The target is an 8-oxo-dGTP diphosphatase from Thermoplasmata, possibly just one domain of it: MRRVTAAVAVKGGRVLLARRREGDEMGGYWEFPGGEVEEGECDAGCLRREIREELGVSCSVLEKLGEFEDPEAGITLVAYLVDLPEEGYKLASHREVRWVYLARIERYQMPPLDREIVKKLRTLTRP

The starting design is a 64-residue minibinder: PPPREAEEAARLAEPLRREAERNGIPNLPEPPRPAVGGDAASDEEDQVDYLFALIEYILDALAQ

Backbone model:
């Protein structure tokens, strides 16, 4: 099972999503930023590295939100709440980064495991 | 045509937010932030999304 991290930043009723570039089956999908944990790397180290690489900013890794498995894809997606700047992003891998309203998030096309993160997040956030 | 909807949403959201603040409703959704890498159409959709999020939040808060 590959271990993939996801950074979940929540601010003012919004979450930070990154839109994948065109060029593969998931082109144009919206996802939580993050990436595969490398050998010898912990989850928090992975998140800090990936956020720096993908968005050009630092982040503070807060508590784990949950782990979500897709056995068919061989992936464990591990989600953490993070704190990061609301602006100043420099994109390297994604075509767009946007703070989207959690209340309206269903209109964004997302991978199935990222939708599981949304479901978990909704159980913890109240209007 | 879509730009008019975003402008209208912005006009509606401002007094609605102020009224909710006057009524002491806490933690209102924040106004949209510009995307990085996005376009005008996407930003316009965010403004409409903000209005809907604000309305939904207020209605939920009033229902307790």
């Amino acid at each position: 099972m590959r271990r993939v991290t996801a950074a979940v930043a929540v601010k003012g009723g919004r979450v930070l999503l990154a839109r994948r570039r065109e060029g593969d089956e998931m082109g144009g999908y919206w996802e939580f930023p993050g990436g595969e944990v490398e050998e010898g790397e912990c989850d928090a180290g992975c998140l800090r590295r990936e956020i720096r690489e993908e968005l050009g900013v630092s982040c503070s890794v807060l508590e784990k939100l949950g782990e979500f498995e897709d056995p068919e894809a061989g992936i464990t997606l591990v989600a953490y709440l993070v704190d990061l700047p609301e602006e100043g992003y420099k994109l390297a891998s994604h075509r767009e980064v946007r703070w989207v309203y959690l209340a309206r998030i269903e209109r964004y096309q997302m991978p199935p495991l990222d939708r599981e993160i949304v479901k978990k997040l909704r159980t913890l956030t109240r209007p | 045509p879509p730009p008019r909807e975003a402008e209208e949403a912005a006009r509606l959201a401002e007094p609605l937010r102020r009224e909710a603040e006057r009524n002491g409703i806490p933690n209102l959704p924040e106004p949209p932030r510009p995307a990085v890498g996005g376009d005008a159409a996407s930003d316009e959709e965010d403004q409409v999304d903000y209005l809907f999020a604000l309305i939904e939040y207020i209605l939920d808060a009033l229902a307790q």

The site is a patch of target strands, including R14 and the stretch from R95 to Y101, bordered by loops and a helical R107. It is rich in arginine and tyrosine. The binder lays a long loop across it, with E30 hydrogen-bonding to target G12 and Y101, and V36 pairing backbone to backbone with target V97. The binder's second helix brings D43, E45, D46 and D49 up to target R98, R104 and R107.

All structures and binding effects here come from computer modelling, with nothing measured. Each round is compared with the parent sequence, meaning the best design up to that point. Substitutions are always in the binder, and target residues are labelled as such.

Round 1 is A35V. What it does to predicted binding is weaken it sharply. A35 sits in the long loop against target R98, and with valine there the model finds no reliable placement for the binder. A branched side chain may be too much for the space, though there are no trustworthy contacts to confirm that.

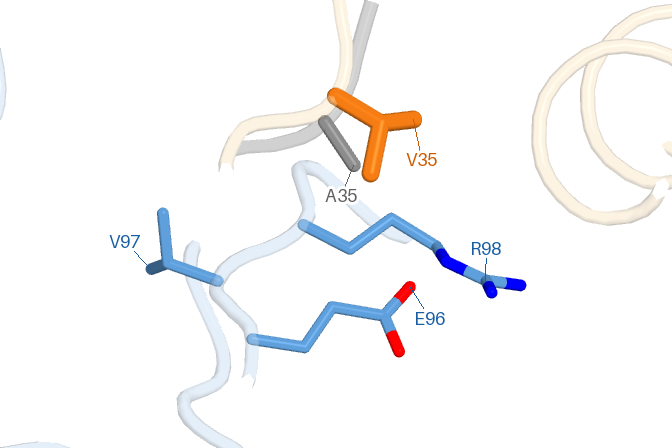
A35V beside target E96, V97 and R98, with the old side chain in gray, the new one in orange and target residues in blue. Dashes in these pictures mark polar contacts in a single prediction; the text counts only contacts that most of the models share.

Round 2 is S42G, and the predicted direction for binding is upward. Serine, in the second helix, only grazes target E96 and R98, whereas glycine makes a backbone hydrogen bond to target R98. Removing the side chain plausibly lets the arginine reach the main chain. S42G goes into the parent sequence.

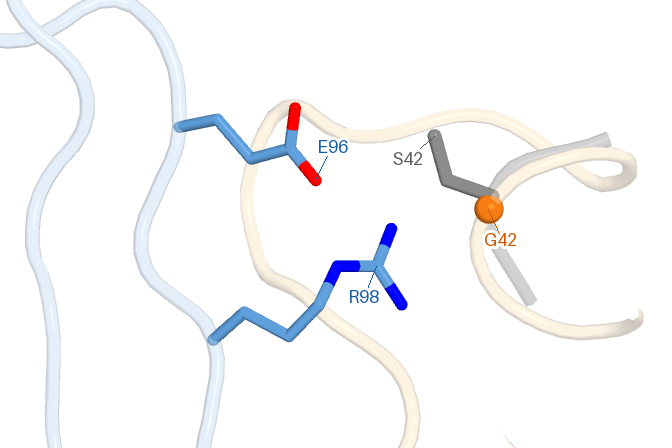
S42G with target E96 and R98.

Round 3 is F52Y. The model says it leaves the interface about as strong as before. Both rings rest against target R104 from the second helix, and the added hydroxyl finds no new partner. The parent keeps phenylalanine.

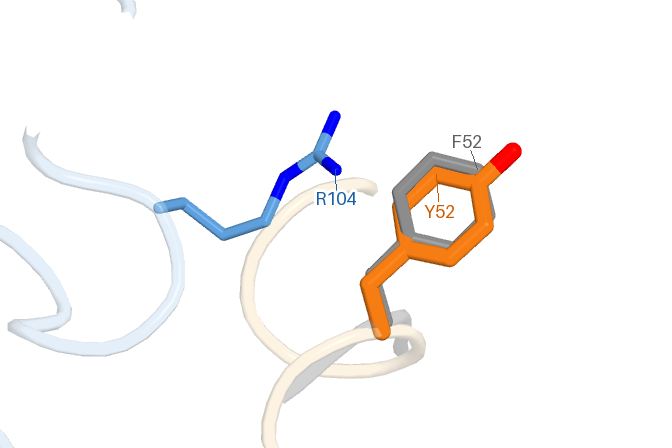
F52Y next to target R104.

Round 4 is D46Y. In this variant, the predicted bond with the target is far weaker than in the parent sequence. The aspartate, on the second helix, forms a salt bridge with target R98 and a hydrogen bond with target Y108. Tyrosine gives up both, instead touching target R98, W99 and Y101 and hydrogen-bonding to the backbone of that tryptophan.

Elsewhere, E30 settles against target R14 and D49 picks up the bond to target Y108, but P32 leaves target Y101 and D43 loses its bridge to target R98. The likely lesson is that extra aromatic contact cannot replace a compact acid beside this arginine. D46 stays.

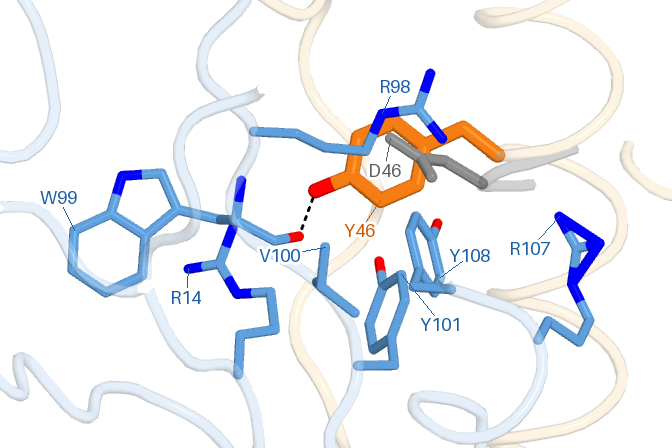
D46Y among target R98, W99, Y101 and Y108.

Round 5 is E8L, and what it does to computed binding is strengthen it. Position 8 is in the first helix, and neither residue makes lasting contact with the target, so the contacts don't explain the gain. Leucine favors helices and might steady the binder's fold, but that is a guess. The parent now carries E8L+S42G.

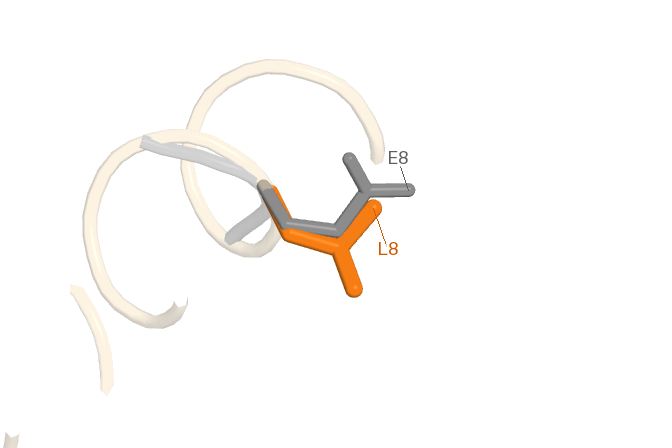
E8L, with no target residue close enough to be drawn.

Round 6 is P29M+F52W. In short, predicted binding goes steeply down. In the parent, the loop residue P29 brushes target G12 and Y101, while F52 lies against target R104. The variant has no dependable binding arrangement. Losing proline's rigidity or adding tryptophan's bulk could each be responsible, and the pair is discarded without separating them.

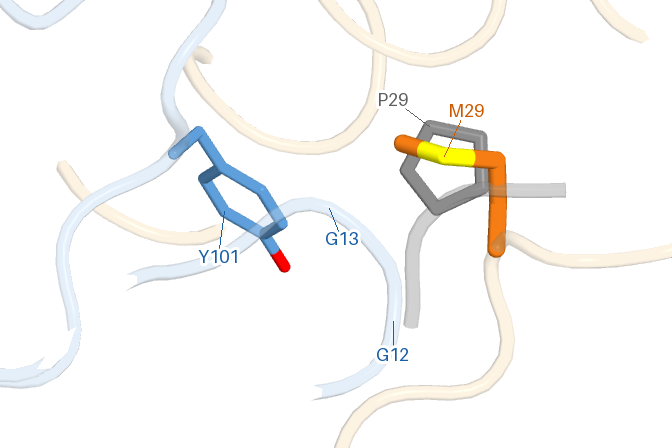
P29M near target G12, G13 and Y101.

Round 7 is A35V again, now on the E8L+S42G parent. The model says it greatly weakens the interface. This time there is a structure to read, and valine touches target R98 just as alanine does. V36 gains contact with target V97, and E45 gains a salt bridge to target R98. However, P32 comes off target Y101, R33 no longer rests against target E86, and G42 loses its hydrogen bond to target R98. The extra bulk seems to shift the binder on both sides of position 35, so alanine stays.

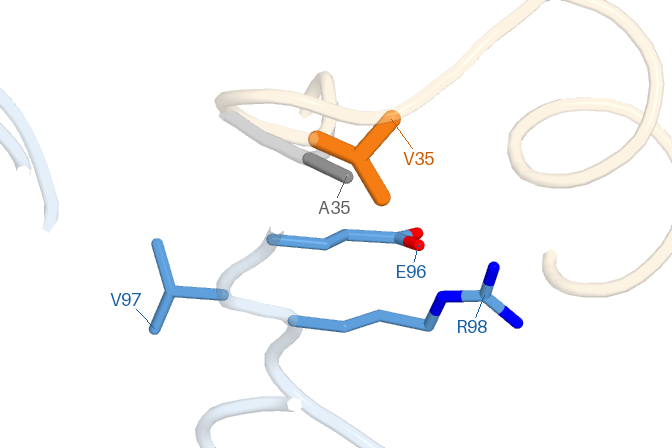
A35V on the updated parent, with target E96, V97 and R98.

Round 8 is P29L+A35F. Here the modelled bond with the target is much weaker than the parent's. The light touch of P29 on target G12 and Y101, and the fit of A35 against target R98, give way to a complex the model cannot place with confidence. Phenylalanine would fit the idea that position 35 is short of room, but the proline changes too. Neither substitution is kept.

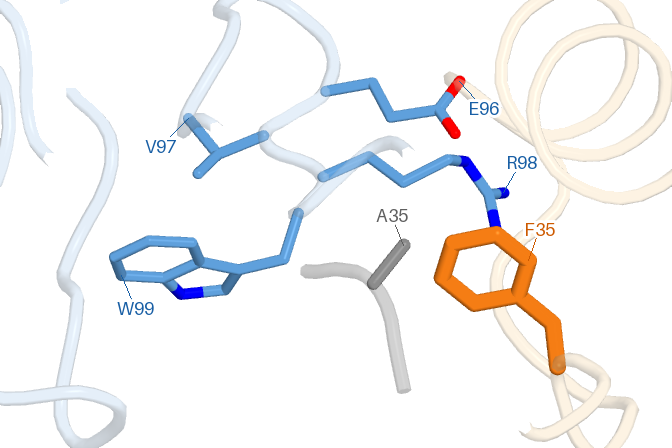
A35F, with the variant laid onto the earlier design's pose, beside target E96, V97, R98 and W99.

Round 9 is D39G. What this does to expected binding is weaken it severely. Both aspartate and glycine only skim target R98 from the loop, and the one contact lost is the hydrogen bond from D46 to target Y108. That hardly accounts for so large a drop. Glycine may loosen the approach to the second helix, or the negative charge may matter near so many arginines. D39 is retained.

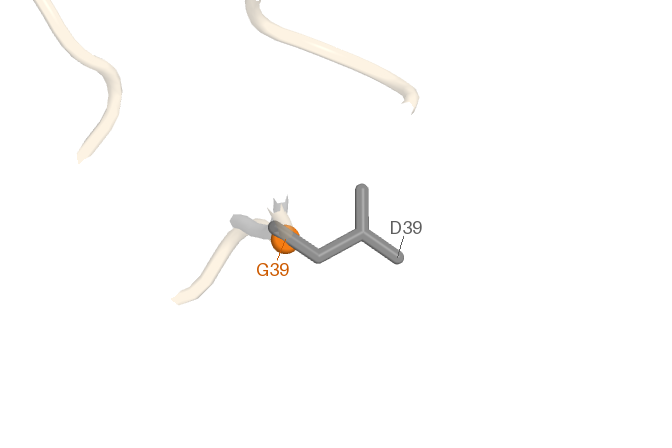
D39G, with no target residue within drawing range.

Round 10 is F52L+E56D, and predicted binding moves in neither direction to speak of. Both positions are on the second helix. Leucine takes over the ring's contact with target R104, while the shorter aspartate loses glutamate's faint touch on target A103. Unless the two effects cancel, neither the ring nor that touch matters much. The parent is unchanged.

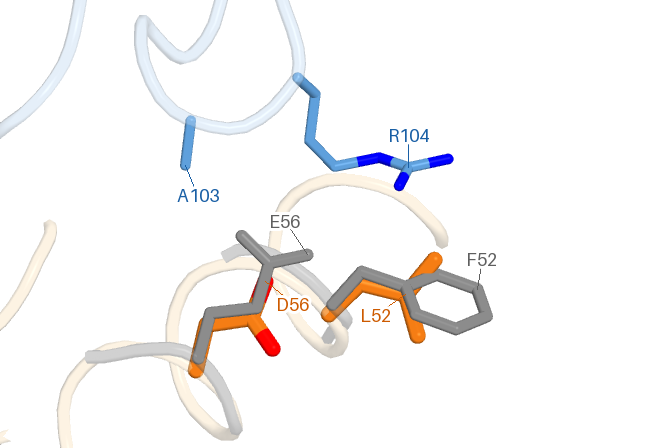
F52L+E56D with target A103 and R104.

Round 11 is E30M+D43S. The model says the pair badly weakens the interface. In the parent, E30 has backbone hydrogen bonds to target G12 and Y101 and a salt bridge to target R14, while D43 bridges to target R98. The variant yields no credible docked structure. Removing acids from both the loop and the helix plausibly costs too much attraction, though the blame can't be divided. Both acids stay.

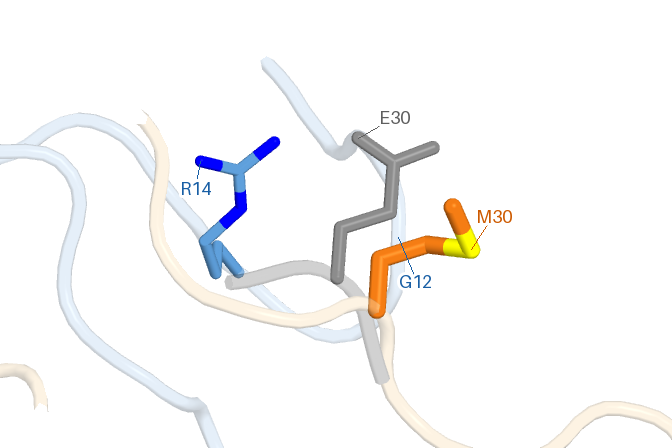
E30M beside target G12 and R14.

Round 12 is P29L+E56D. In this variant, the computed bond with the target is far weaker than in the parent sequence. Leucine grazes target G12 and G13, where proline grazes target G12 and Y101, and D56 again falls short of the target. Further along, P32 loses target Y101, and both G42 and D43 lose their bonds to target R98.

Since E56D was part of a neutral pair in round 10, suspicion falls on P29L. Proline may hold the loop in shape, although no variant changes it alone. The pair is dropped.

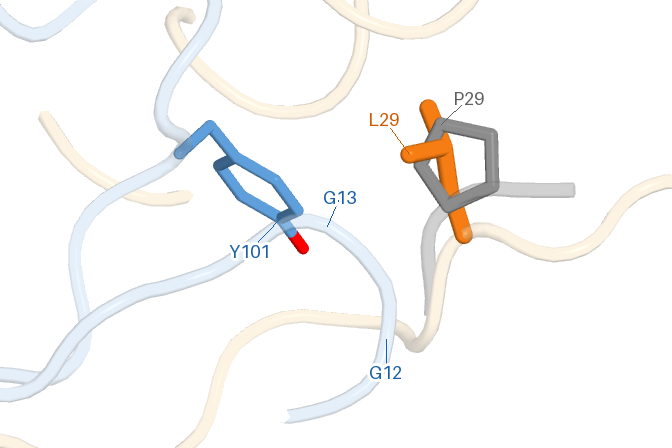
P29L near target G12, G13 and Y101.

Round 13 is E30R, and its predicted effect on binding is a large loss. The backbone bonds to target G12 and Y101 survive, but the charge relationships swap. Glutamate pairs with target R14 and sits near the like charge of target E86, while arginine pairs with target E86 and sits near target R14. That looks like an even trade, yet the result suggests that a positive charge is unwelcome here, perhaps because the binder's R33 is already close to target R14. The parent keeps E30.

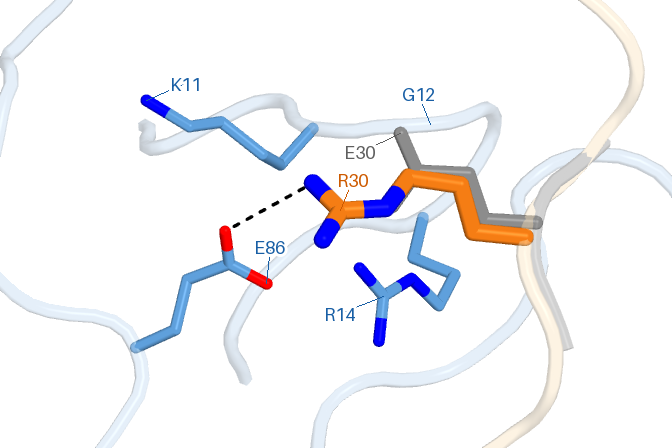
E30R with target K11, G12, R14 and E86.

Round 14 is A35L. The predicted direction is downward, and by a lot. Leucine reaches target W99 as well as R98, and E45 gains a bridge to target R98. In exchange, V36 loses its backbone pairing with target V97, P32 leaves target Y101, and R33 stops resting on target E86. As with valine, a larger side chain appears to pry the loop out of position, so A35 remains.

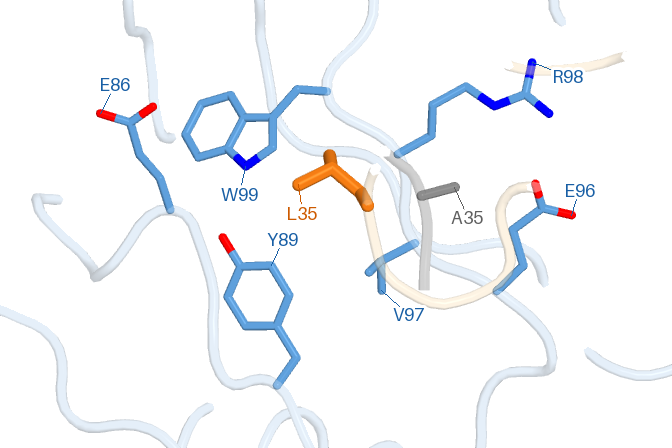
A35L among target E96, V97, R98 and W99.

Round 15 is E30P. The model says it weakens the interface, though less drastically than E30R. Proline touches target G12 and R14 and keeps the backbone bond to target Y101. It has no amide hydrogen and no charge, which fits the loss of the backbone bond to target G12 and the bridge to target R14. P32 also slips off target Y101. Glutamate stays.

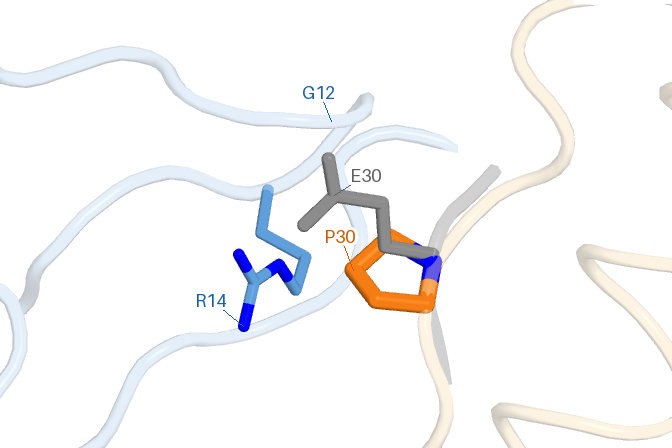
E30P next to target G12 and R14.

Round 16 is D49E+E56M. With these two, the modelled bond with the target is weaker than in the parent sequence. On the second helix, E49 keeps aspartate's salt bridges to target R104 and R107, and methionine makes fuller contact with target A103 than glutamate does. However, D46 loses its hydrogen bond to target Y108. The longer acid may nudge the helix, but methionine could also be the cause, and neither is kept.

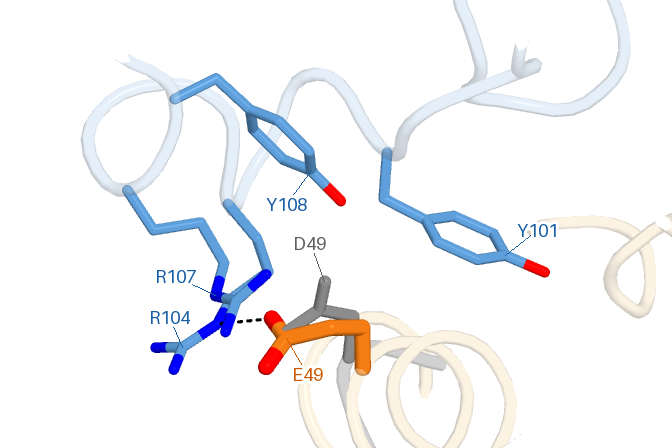
D49E with target Y101, R104, R107 and Y108.

Round 17 is F52L+D60R. What the pair does to predicted binding is strengthen it. Leucine again lies against target R104 in place of phenylalanine. Near the end of the second helix, D60 has no lasting target contact, and arginine just reaches target P127. F52L brought no gain alongside E56D, which hints at D60R, but neither is tested alone and so faint a contact explains little. Both are carried forward.

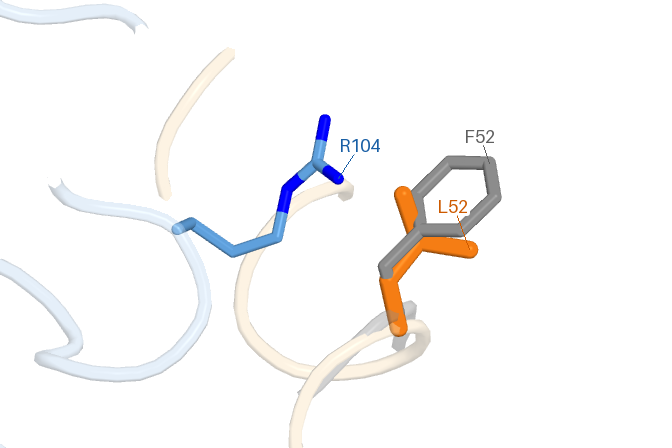
F52L against target R104.

The best design overall is therefore E8L+S42G+F52L+D60R, with a confidently modelled interface and predicted binding far better than the start's: PPPREAELAARLAEPLRREAERNGIPNLPEPPRPAVGGDAAGDEEDQVDYLLALIEYILRALAQ

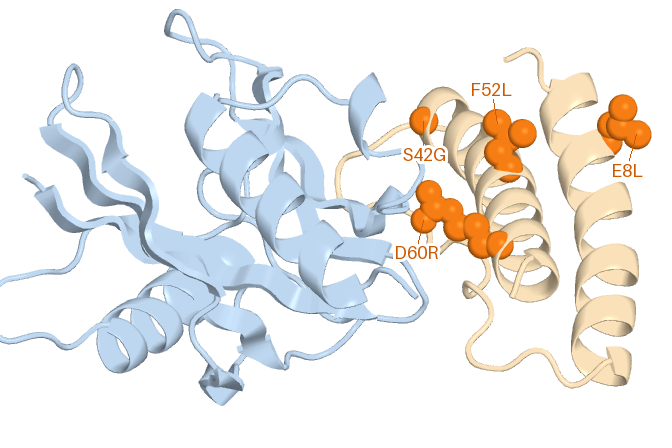
The whole final complex, with the target in pale blue, the binder in pale orange and the side chains that differ from the start as orange spheres.

For this target, the predictions favor a closely fitted loop followed by an acidic helix. In the loop, that means E30 with its backbone bonds to target G12 and Y101, R33 paired with target E86, a small A35 against target R98, and V36 lying on target Y89 and L91 while pairing with target V97. P29 and P32 join the helix's Y50 and A53 around target Y101, and the P32 contact disappears in several of the weaker variants. On the helix, the model favors glycine at 42 and acids at 43 and 46 for target R98, with acids at 45 and 49 for target R107 and, from 49, target R104.

Position 52 is more forgiving, with phenylalanine, tyrosine or leucine all able to lie against target R104. L8 and R60 belong to the favored design without a clear structural explanation. The predictions argue against anything larger than alanine at 35, arginine or proline at 30, tyrosine at 46, glycine at 39 and, less certainly, replacing P29. Above all, they discourage adding side-chain contact at the cost of the backbone hydrogen bonds and salt bridges already in place.